Mutating a minibinder against Immunity protein 26

The target was Immunity protein 26 from Actinomycetes, or possibly one domain of it.

Target sequence: MKYRQGDVFSIPVADGMPAAGRVVLKMRGGNILVAVYPERSETVDSVDLERLSVSRPVFTVETMDLFIKNGNWPVLGKWAPAVESPIPVYKTQFEPGGPFYEQHIDGTIGGQLTDEEAVHLKRQKSFSPALVEKALRALQGLEPWLPVFDEMRSGEAV

Starting binder: LFLSDFLLFVLSLVFSTYYPIAKASPDAKVEIDETDKTLVITISIPYEKNGEEWDLLTSFTFNLESGNPGDFYIERGKWRKKDEN

In silico complex, binder last:
């Protein structure tokens, strides 16, 4: 299935009430940044795009586009007009014990971080689409919450 | 095939991780660590500075409890000091 940056797609959750996601950023090699929203609908066709356009996501994660391409996450063909913010910024270091630098999601390197700034940033992770679905089920209380799922949360949860 | 999409995804992530270090490194190693709950596959590239030996790590963590091999995450840009081994 073809898709574009800004597209809204459906994510299956057990018990047949899908959640919605949005392609925030389309990157190279089938890498995408997606936002996942807390609102669930009774069917794929009942997703309220106007409500989503003002909703805050529960997850903002890098993942593969595999489930969009294979139809597990059907594209709804409708999208909110605005790109969600913020796009995550990560940290990296190039030498053992050396300074940390901002690592941008596209792989470019920003400025050197102070130690205080670096404590509040995470290293870059990417999550399989299956693990995104598992985290969403865990959010709904259907599976155990794993600590790594905290790193999927949107916003300033550190 | 899903395999080719997976390989392209992996190569994209590895390339993004190592691009700023650049030009480097033929001596990558693969390490496998399995418990009853997880499988961790780590690609490590040796790095030496000031007489200290380090590894630059990209790790894939798979959830064995799910029985779904698609159930994984990838962490990159992590350093490990070798003398802790």
């Amino acid at each position: 299935m073809k898709y574009r940056q800004g597209d809204v797609f459906s994510i299956p959750v057990a018990d047949g009430m899908p959640a919605a996601g949005r392609v925030v950023l389309k990157m190279r090699g089938g890498n995408i940044l997606v936002a996942v929203y807390p609102e669930r609908s009774e069917t794929v066709d009942s997703v309220d795009l106007e409500r989503l356009s003002v909703s805050r996501p529960v997850f903002t994660v890098e993942t593969m586009d595999l489930f969009i391409k294979n139809g597990n996450w059907p594209v709804l063909g409708k999208w909110a007009p605005a790109v969600e913010s913020p796009i995550p910024v990560y940290k990296t270091q190039f030498e053992p014990g050396g300074p940390f630098y901002e690592q941008h999601i596209d792989g470019t390197i920003g400025g050197q971080l102070t130690d205080e700034e670096a404590v509040h940033l995470k290293r870059q992770k990417s999550f399989s689409p299956a693990l995104v679905e598992k985290a969403l089920r865990a959010l709904q209380g259907l599976e155990p919450w794993l600590p790594v799922f905290d790193e999927m949360r949107s916003g300033e949860a550190v | 095939l899903f395999l080719s999409d997976f390989l392209l995804f992996v190569l994209s992530l590895v390339f993004s991780t190592y691009y700023p270090i650049a030009k480097a490194s033929p001596d990558a190693k693969v390490e496998i660590d399995e418990t009853d709950k997880t499988l961790v596959i780590t690609i490590s590239i040796p790095y030496e500075k000031n007489g200290e030996e380090w590894d630059l790590l990209t790790s894939f963590t798979f959830n064995l409890e799910s029985g779904n091999p698609g159930d994984f995450y990838i962490e990159r840009g992590k350093w490990r000091k070798k003398d802790e081994n």

All structures and changes in binding described here were predicted by computer, and none was measured in the lab.

1. The first candidate carried the binder mutations S12L, K37D and K78E. In the starting design, S12 in helix 1 grazed target R28 and G29, the loop residue K37 had no stable contact, and K78 in strand 4 just reached target R123. The candidate ranked better and became the current lead. E78 packed against R123, while L12 and D37 made no lasting contact. Binder F72 gained target M64, and binder F9 lost target N31, T63 and M64. Placing a negative charge beside arginine plausibly helped, although this mutation was not tested alone.

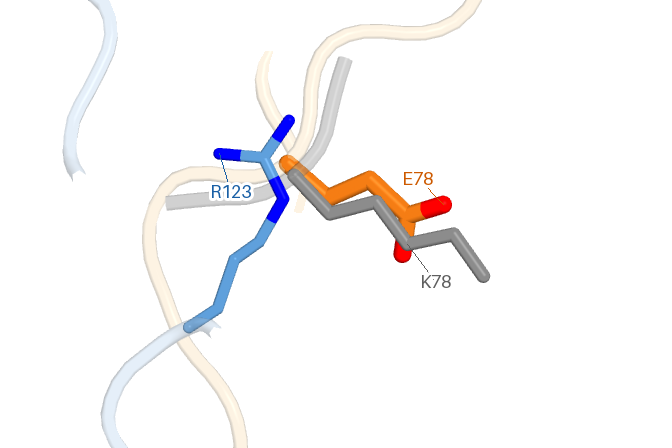
Binder K78E beside target R123, with the old side chain gray, the new one orange and the target blue. Only one of the repeated predictions is pictured each time, with dashes for its possible hydrogen bonds; a bond that most other predictions lack is treated as absent in the text.

2. N63V, Y73L, E75F and G77Q came together. Binder N63, in strand 3, brushed target K134. In strand 4, Y73 lay against target K125, F127, L131 and V148, E75 touched target R123 and formed a salt bridge with K125, and the G77 backbone hydrogen-bonded to R123. The modelled interface deteriorated. No reliable pose emerged, so the loss of the aromatic ring or the salt bridge was only a possible cause.

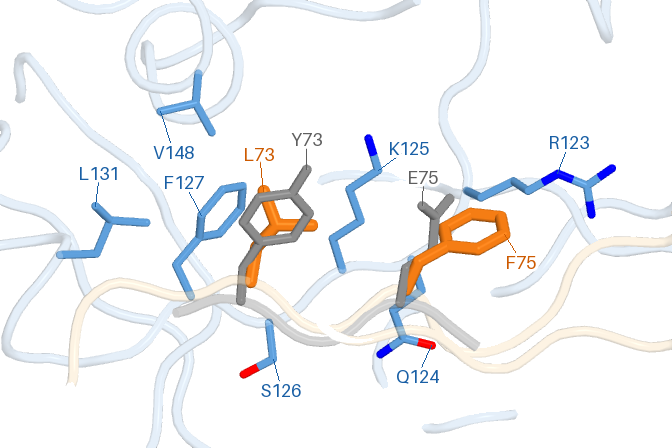
Binder Y73L and E75F with target R123, K125, F127, L131 and V148.

3. Y73A alone cut the binder tyrosine lying against target K125, F127, L131 and V148 down to a methyl group. This candidate ranked worse than the current lead and could not be placed with confidence. Alanine was probably too small to cover this largely nonpolar patch.

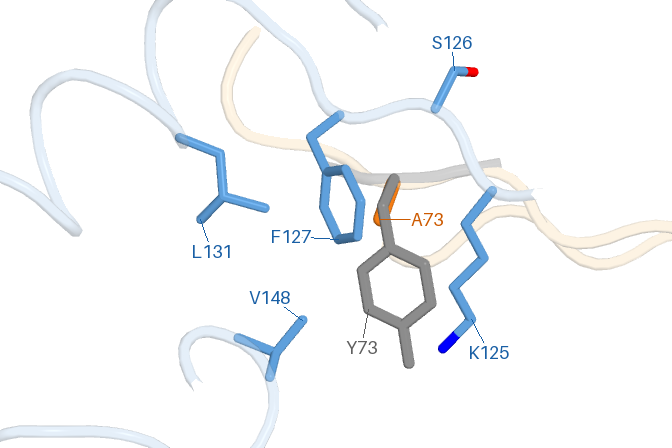
Binder Y73A with target K125, F127, L131 and V148.

4. F72W, E78D and W79L all altered strand 4. Binder F72 had packed against target M64 and S128, with backbone hydrogen bonds to the latter, and E78 had touched target R123. Binder W79 had covered target Q93 through P96 and hydrogen-bonded to the Q93 backbone. The ranking was far worse, and the pose was uncertain. Crowding at position 72, shorter reach at 78 or loss of the indole ring at 79 could each have contributed.

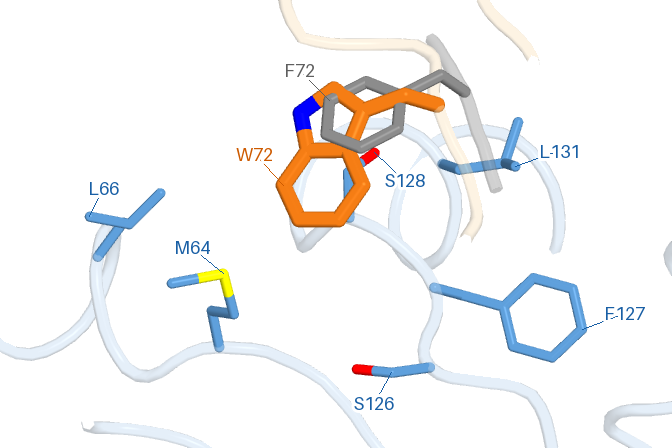
Binder F72W with target M64, L66, S128 and L131.

5. W54F and F72L shrank two aromatic binder residues: W54 in strand 3, which rested on target P96, and F72, which met target M64 and S128. The modelled interface deteriorated sharply, leaving no dependable pose. The smaller side chains may have left gaps, but their effects could not be separated.

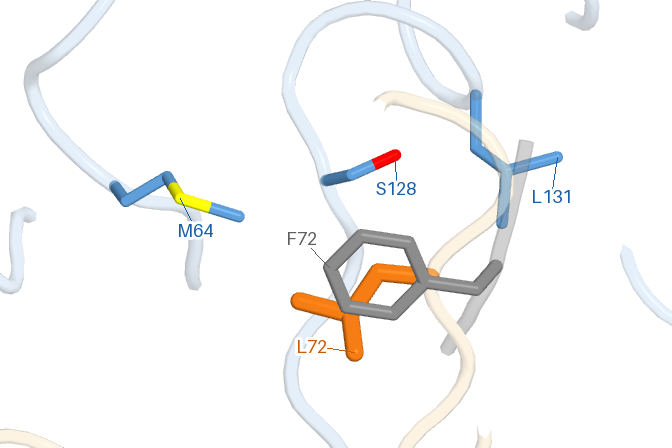
Binder F72L with target M64, S128 and L131.

6. Y73E put a carboxylate in place of the binder ring that contacted target K125, F127, L131 and V148. It ranked far worse than the current lead, with no trustworthy placement. Despite the nearby lysine, the patch probably favored a broad aromatic surface over a charge that is costly to withdraw from water.

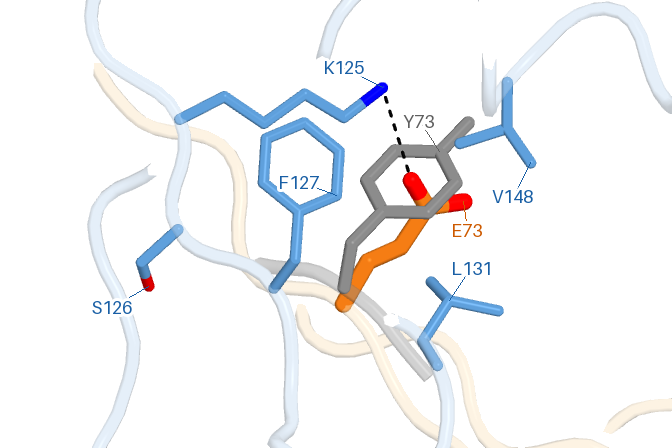
Binder Y73E with target K125, F127, L131 and V148.

7. I74L changed a strand 4 residue whose backbone hydrogen-bonded to that of target S126. The ranking was essentially unchanged, and the current lead stayed. L74 kept the same bond, as might be expected when a similar side chain is swapped in at a main-chain contact.

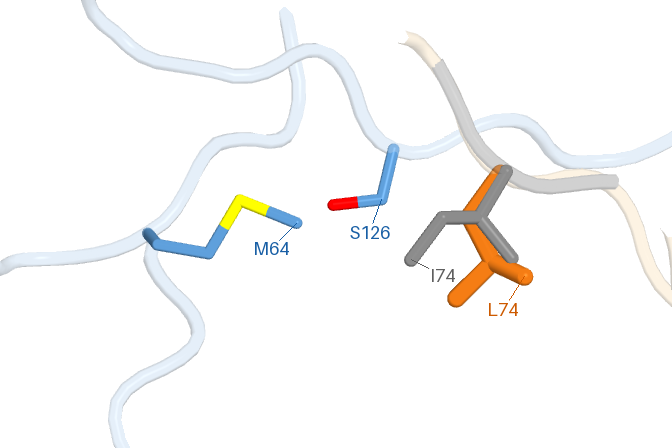
Binder I74L with target M64 and S126.

8. D71I replaced an aspartate in the loop before strand 4 that only skimmed target S128, A130, L131 and K134. The modelled interface improved greatly, making this candidate the current lead. I71 packed against A130, L131 and K134 on a target helix. Its branched hydrocarbon likely suited alanine, leucine and the nonpolar stem of lysine.

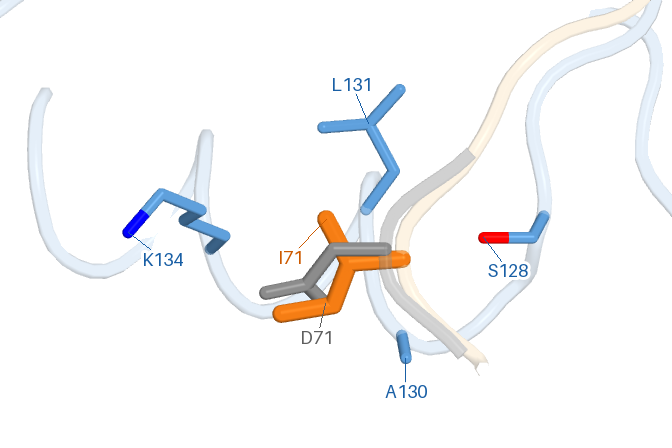
Binder D71I with target S128, A130, L131 and K134.

9. This candidate combined F2K, N63I, I71D and I74L. The binder's loop residue F2 had no stable contact, N63 grazed target K134 and L146, I71 lay on the target helix, and I74 paired with the backbone of target S126. It ranked about level with the current lead and was not kept. D71 made only glancing contact, I63 packed against L146, L74 retained the backbone bond, and K2 found no partner. The packing at 63 might have offset the loss at 71, but the contacts did not fully explain why undoing D71I cost so little.

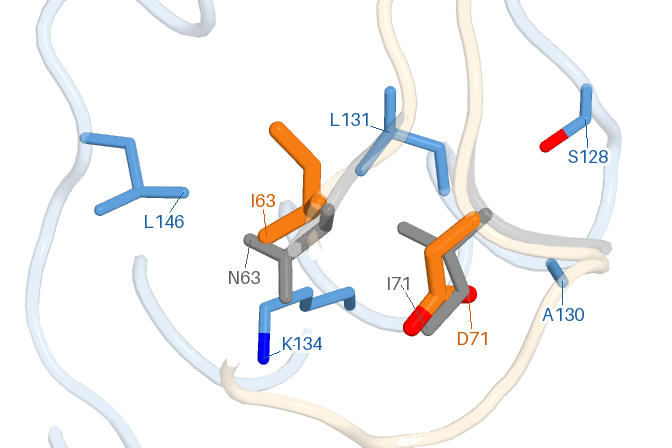
Binder I71D and N63I with target A130, L131, K134 and L146.

10. F9I and F15Y changed two helix 1 phenylalanines, neither in steady contact with the target in the current lead. The pair ranked better, and both mutations were carried forward. Neither new residue engaged the target, so the contacts left the gain unexplained.

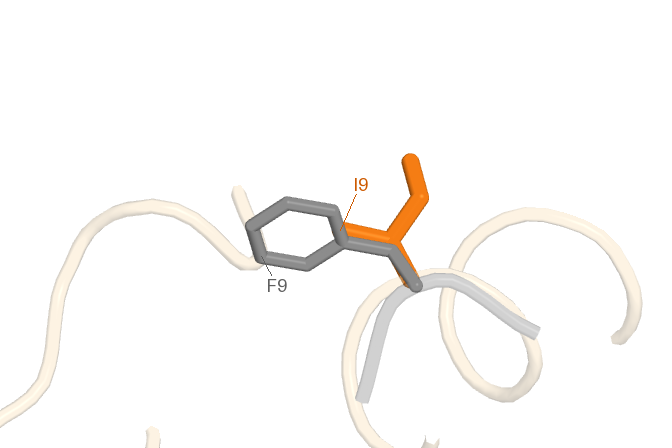
Binder F9I, with no target residue close enough to be drawn.

11. L12S, I71D and E78K restored starting residues, alongside N63I. Binder L12 had no lasting contact, I71 packed against target A130, L131 and K134, E78 touched target R123, and N63 brushed target K134 and L146. The result ranked worse. K78 still met R123 and S12 had no partner, while D71 and, this time, I63 only skimmed the target. Lost nonpolar packing and a positive charge beside arginine were both plausible causes.

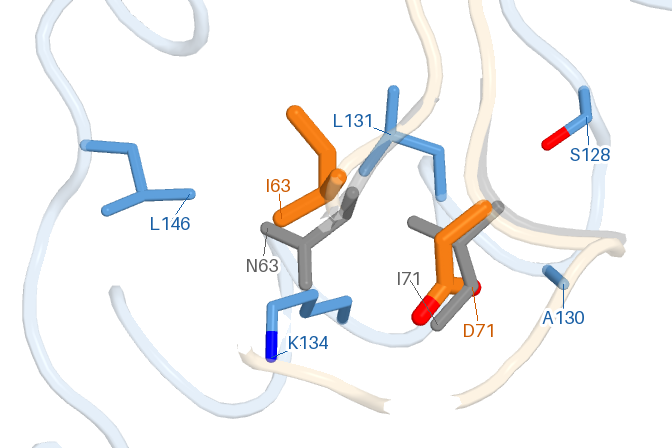
Binder I71D and N63I with target S128, A130, L131, K134 and L146.

12. I71V removed one carbon from the binder side chain resting on target A130, L131 and K134. The ranking hardly moved, so the current lead kept isoleucine. V71 held A130 and L131 but no longer packed against K134, suggesting that the nonpolar pair mattered more.

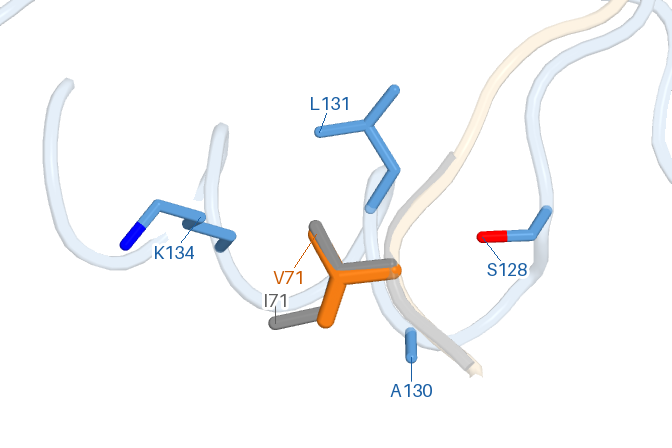
Binder I71V with target S128, A130, L131 and K134.

13. N50D and N63D made two binder asparagines acidic. N50, in a loop, had no steady contact, and N63 lightly touched target K134 and L146. The modelled interface held about even, and neither mutation was retained. D50 remained unengaged, while D63 formed a salt bridge with K134. At an interface edge, competition from water may leave such a bridge with little net benefit.

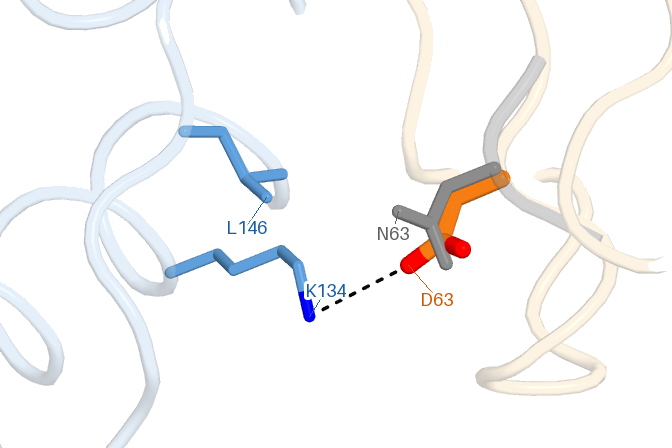
Binder N63D with target K134 and L146.

14. F2S in a loop, V10A in helix 1, D33E in strand 1 and S59T in strand 3 all changed binder residues without stable target contacts. The modelled interface improved, and this candidate became the current lead. The new residues also lacked such contacts. An effect on the binder's own fold was possible, but the interface offered no explanation.

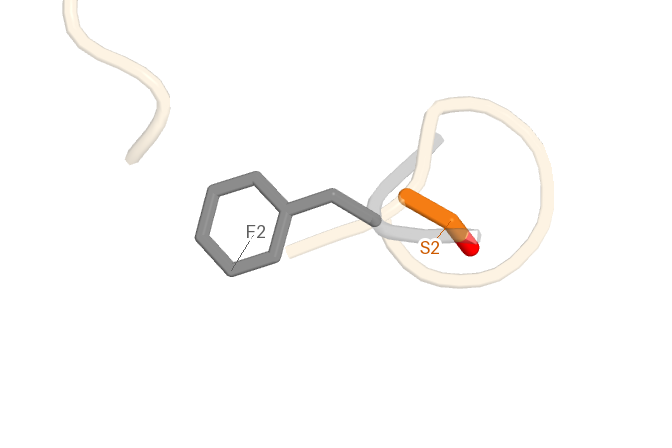
Binder F2S, with no target residue near enough to be shown.

15. W79M replaced the binder tryptophan that spanned target Q93 through P96 and hydrogen-bonded to the Q93 backbone. The candidate ranked worse. M79 packed only against target F94, and binder K49 lost its salt bridge with target E95, although binder W54 gained F94 and binder I74 gained target M64. Methionine probably could not replace the indole's flat surface and hydrogen bond donor.

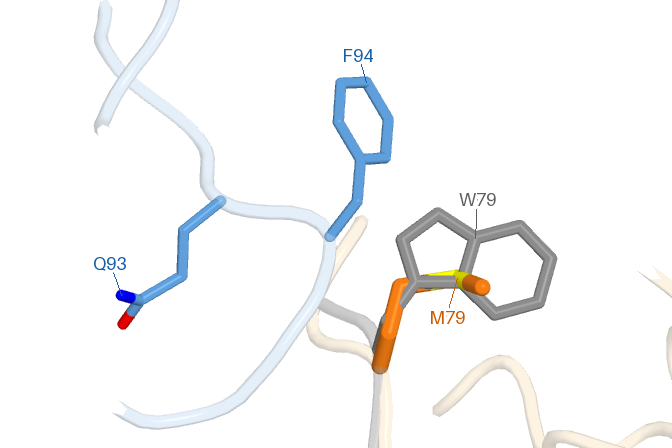
Binder W79M with target Q93 and F94, the old binder laid onto the new pose.

16. Y47W and N63L were paired. Binder Y47, in strand 2, sat against target P96, while N63 grazed target K134 and L146. There was no clear change in ranking, and the current lead stood. W47 packed against target E95 as well as P96, and L63 against K134, but binder E75 lost its packing with target R123. The gains and the loss may have cancelled out.

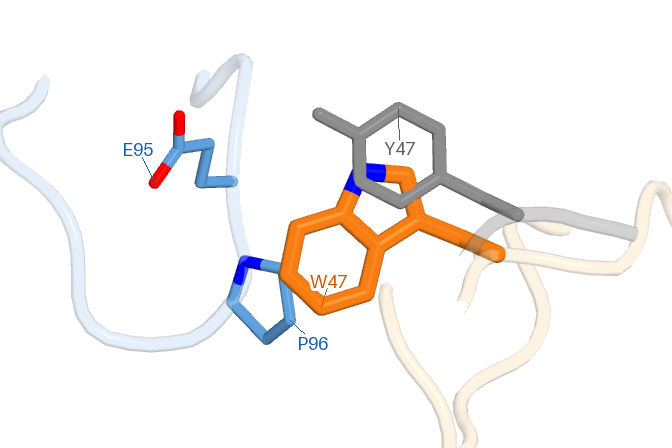
Binder Y47W with target E95 and P96.

17. F72S and I74Y changed the strand 4 residues whose backbones paired with target S128 and S126, respectively. Binder F72 also packed against target M64 and S128. The modelled interface deteriorated severely, and the binder's position became uncertain. Every candidate that replaced F72 had ranked far worse, which suggested a close fit for phenylalanine. Each carried other mutations, however, and here the bulkier Y74 could also have interfered.

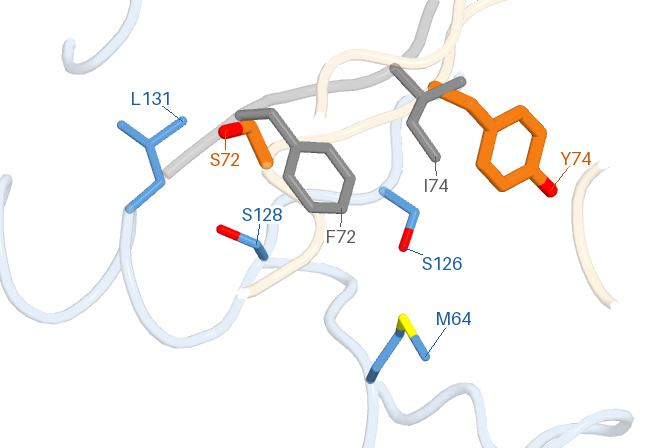
Binder F72S and I74Y with target M64, S126, S128 and L131.

18. G77E added a side chain to the strand 4 glycine whose backbone hydrogen-bonded to target R123. It ranked worse than the current lead. A salt bridge from E77 to R123 replaced that bond. Binder W54 shifted from target P96 to F94, binder R80 paired with the F94 backbone, binder I74 gained target M64, and binder K49 lost its salt bridge with target E95. Accommodating glutamate apparently rearranged the interface at a cost that the new contacts did not repay.

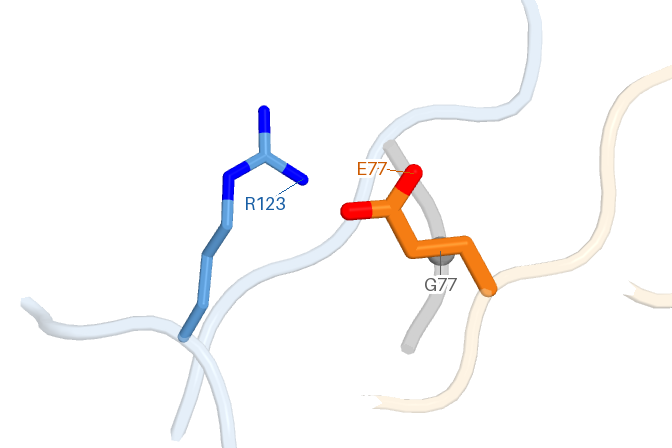
Binder G77E with target R123.

The best design overall was candidate 14, which carried F2S, F9I, V10A, S12L, F15Y, D33E, K37D, S59T, D71I and K78E. It ranked far better than the start, and its interface was predicted with confidence.

Final binder: LSLSDFLLIALLLVYSTYYPIAKASPDAKVEIEETDDTLVITISIPYEKNGEEWDLLTTFTFNLESGNPGIFYIERGEWRKKDEN

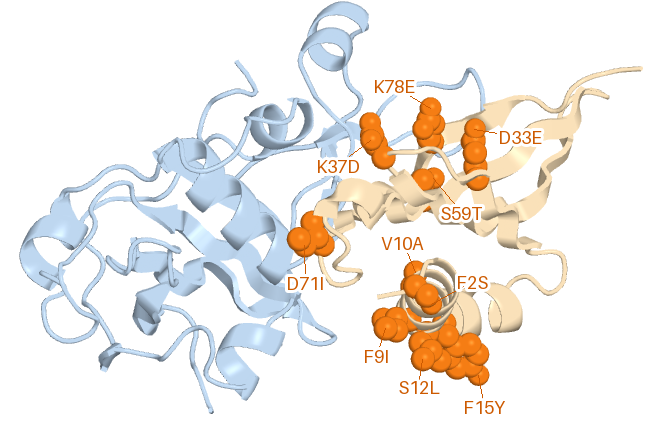
The final complex, with the target pale blue, the binder pale orange and side chains that differ from the start as orange spheres.

The predictions favored a binder whose strand 4 paired with target S128 and S126 through the backbones of residues 72 and 74, with isoleucine or leucine at 74. They favored aromatic side chains along that strand: Y73 against target K125, F127, L131 and V148, W79 across target Q93 through P96, and probably F72 against target M64. At binder position 71, isoleucine or valine suited target A130 and L131, while position 77 did better as glycine than as glutamate. The best model also placed binder Y47 and W54 on target P96 and formed salt bridges from binder K49 to target E95 and from binder E75 to target K125. These contacts, like the apparent preference for glutamate at binder position 78, were not tested in isolation. The predictions argued against shrinking the aromatic residues of strand 4 or putting an acid at 73, and showed no clear reward for adding contacts at 47 or 63.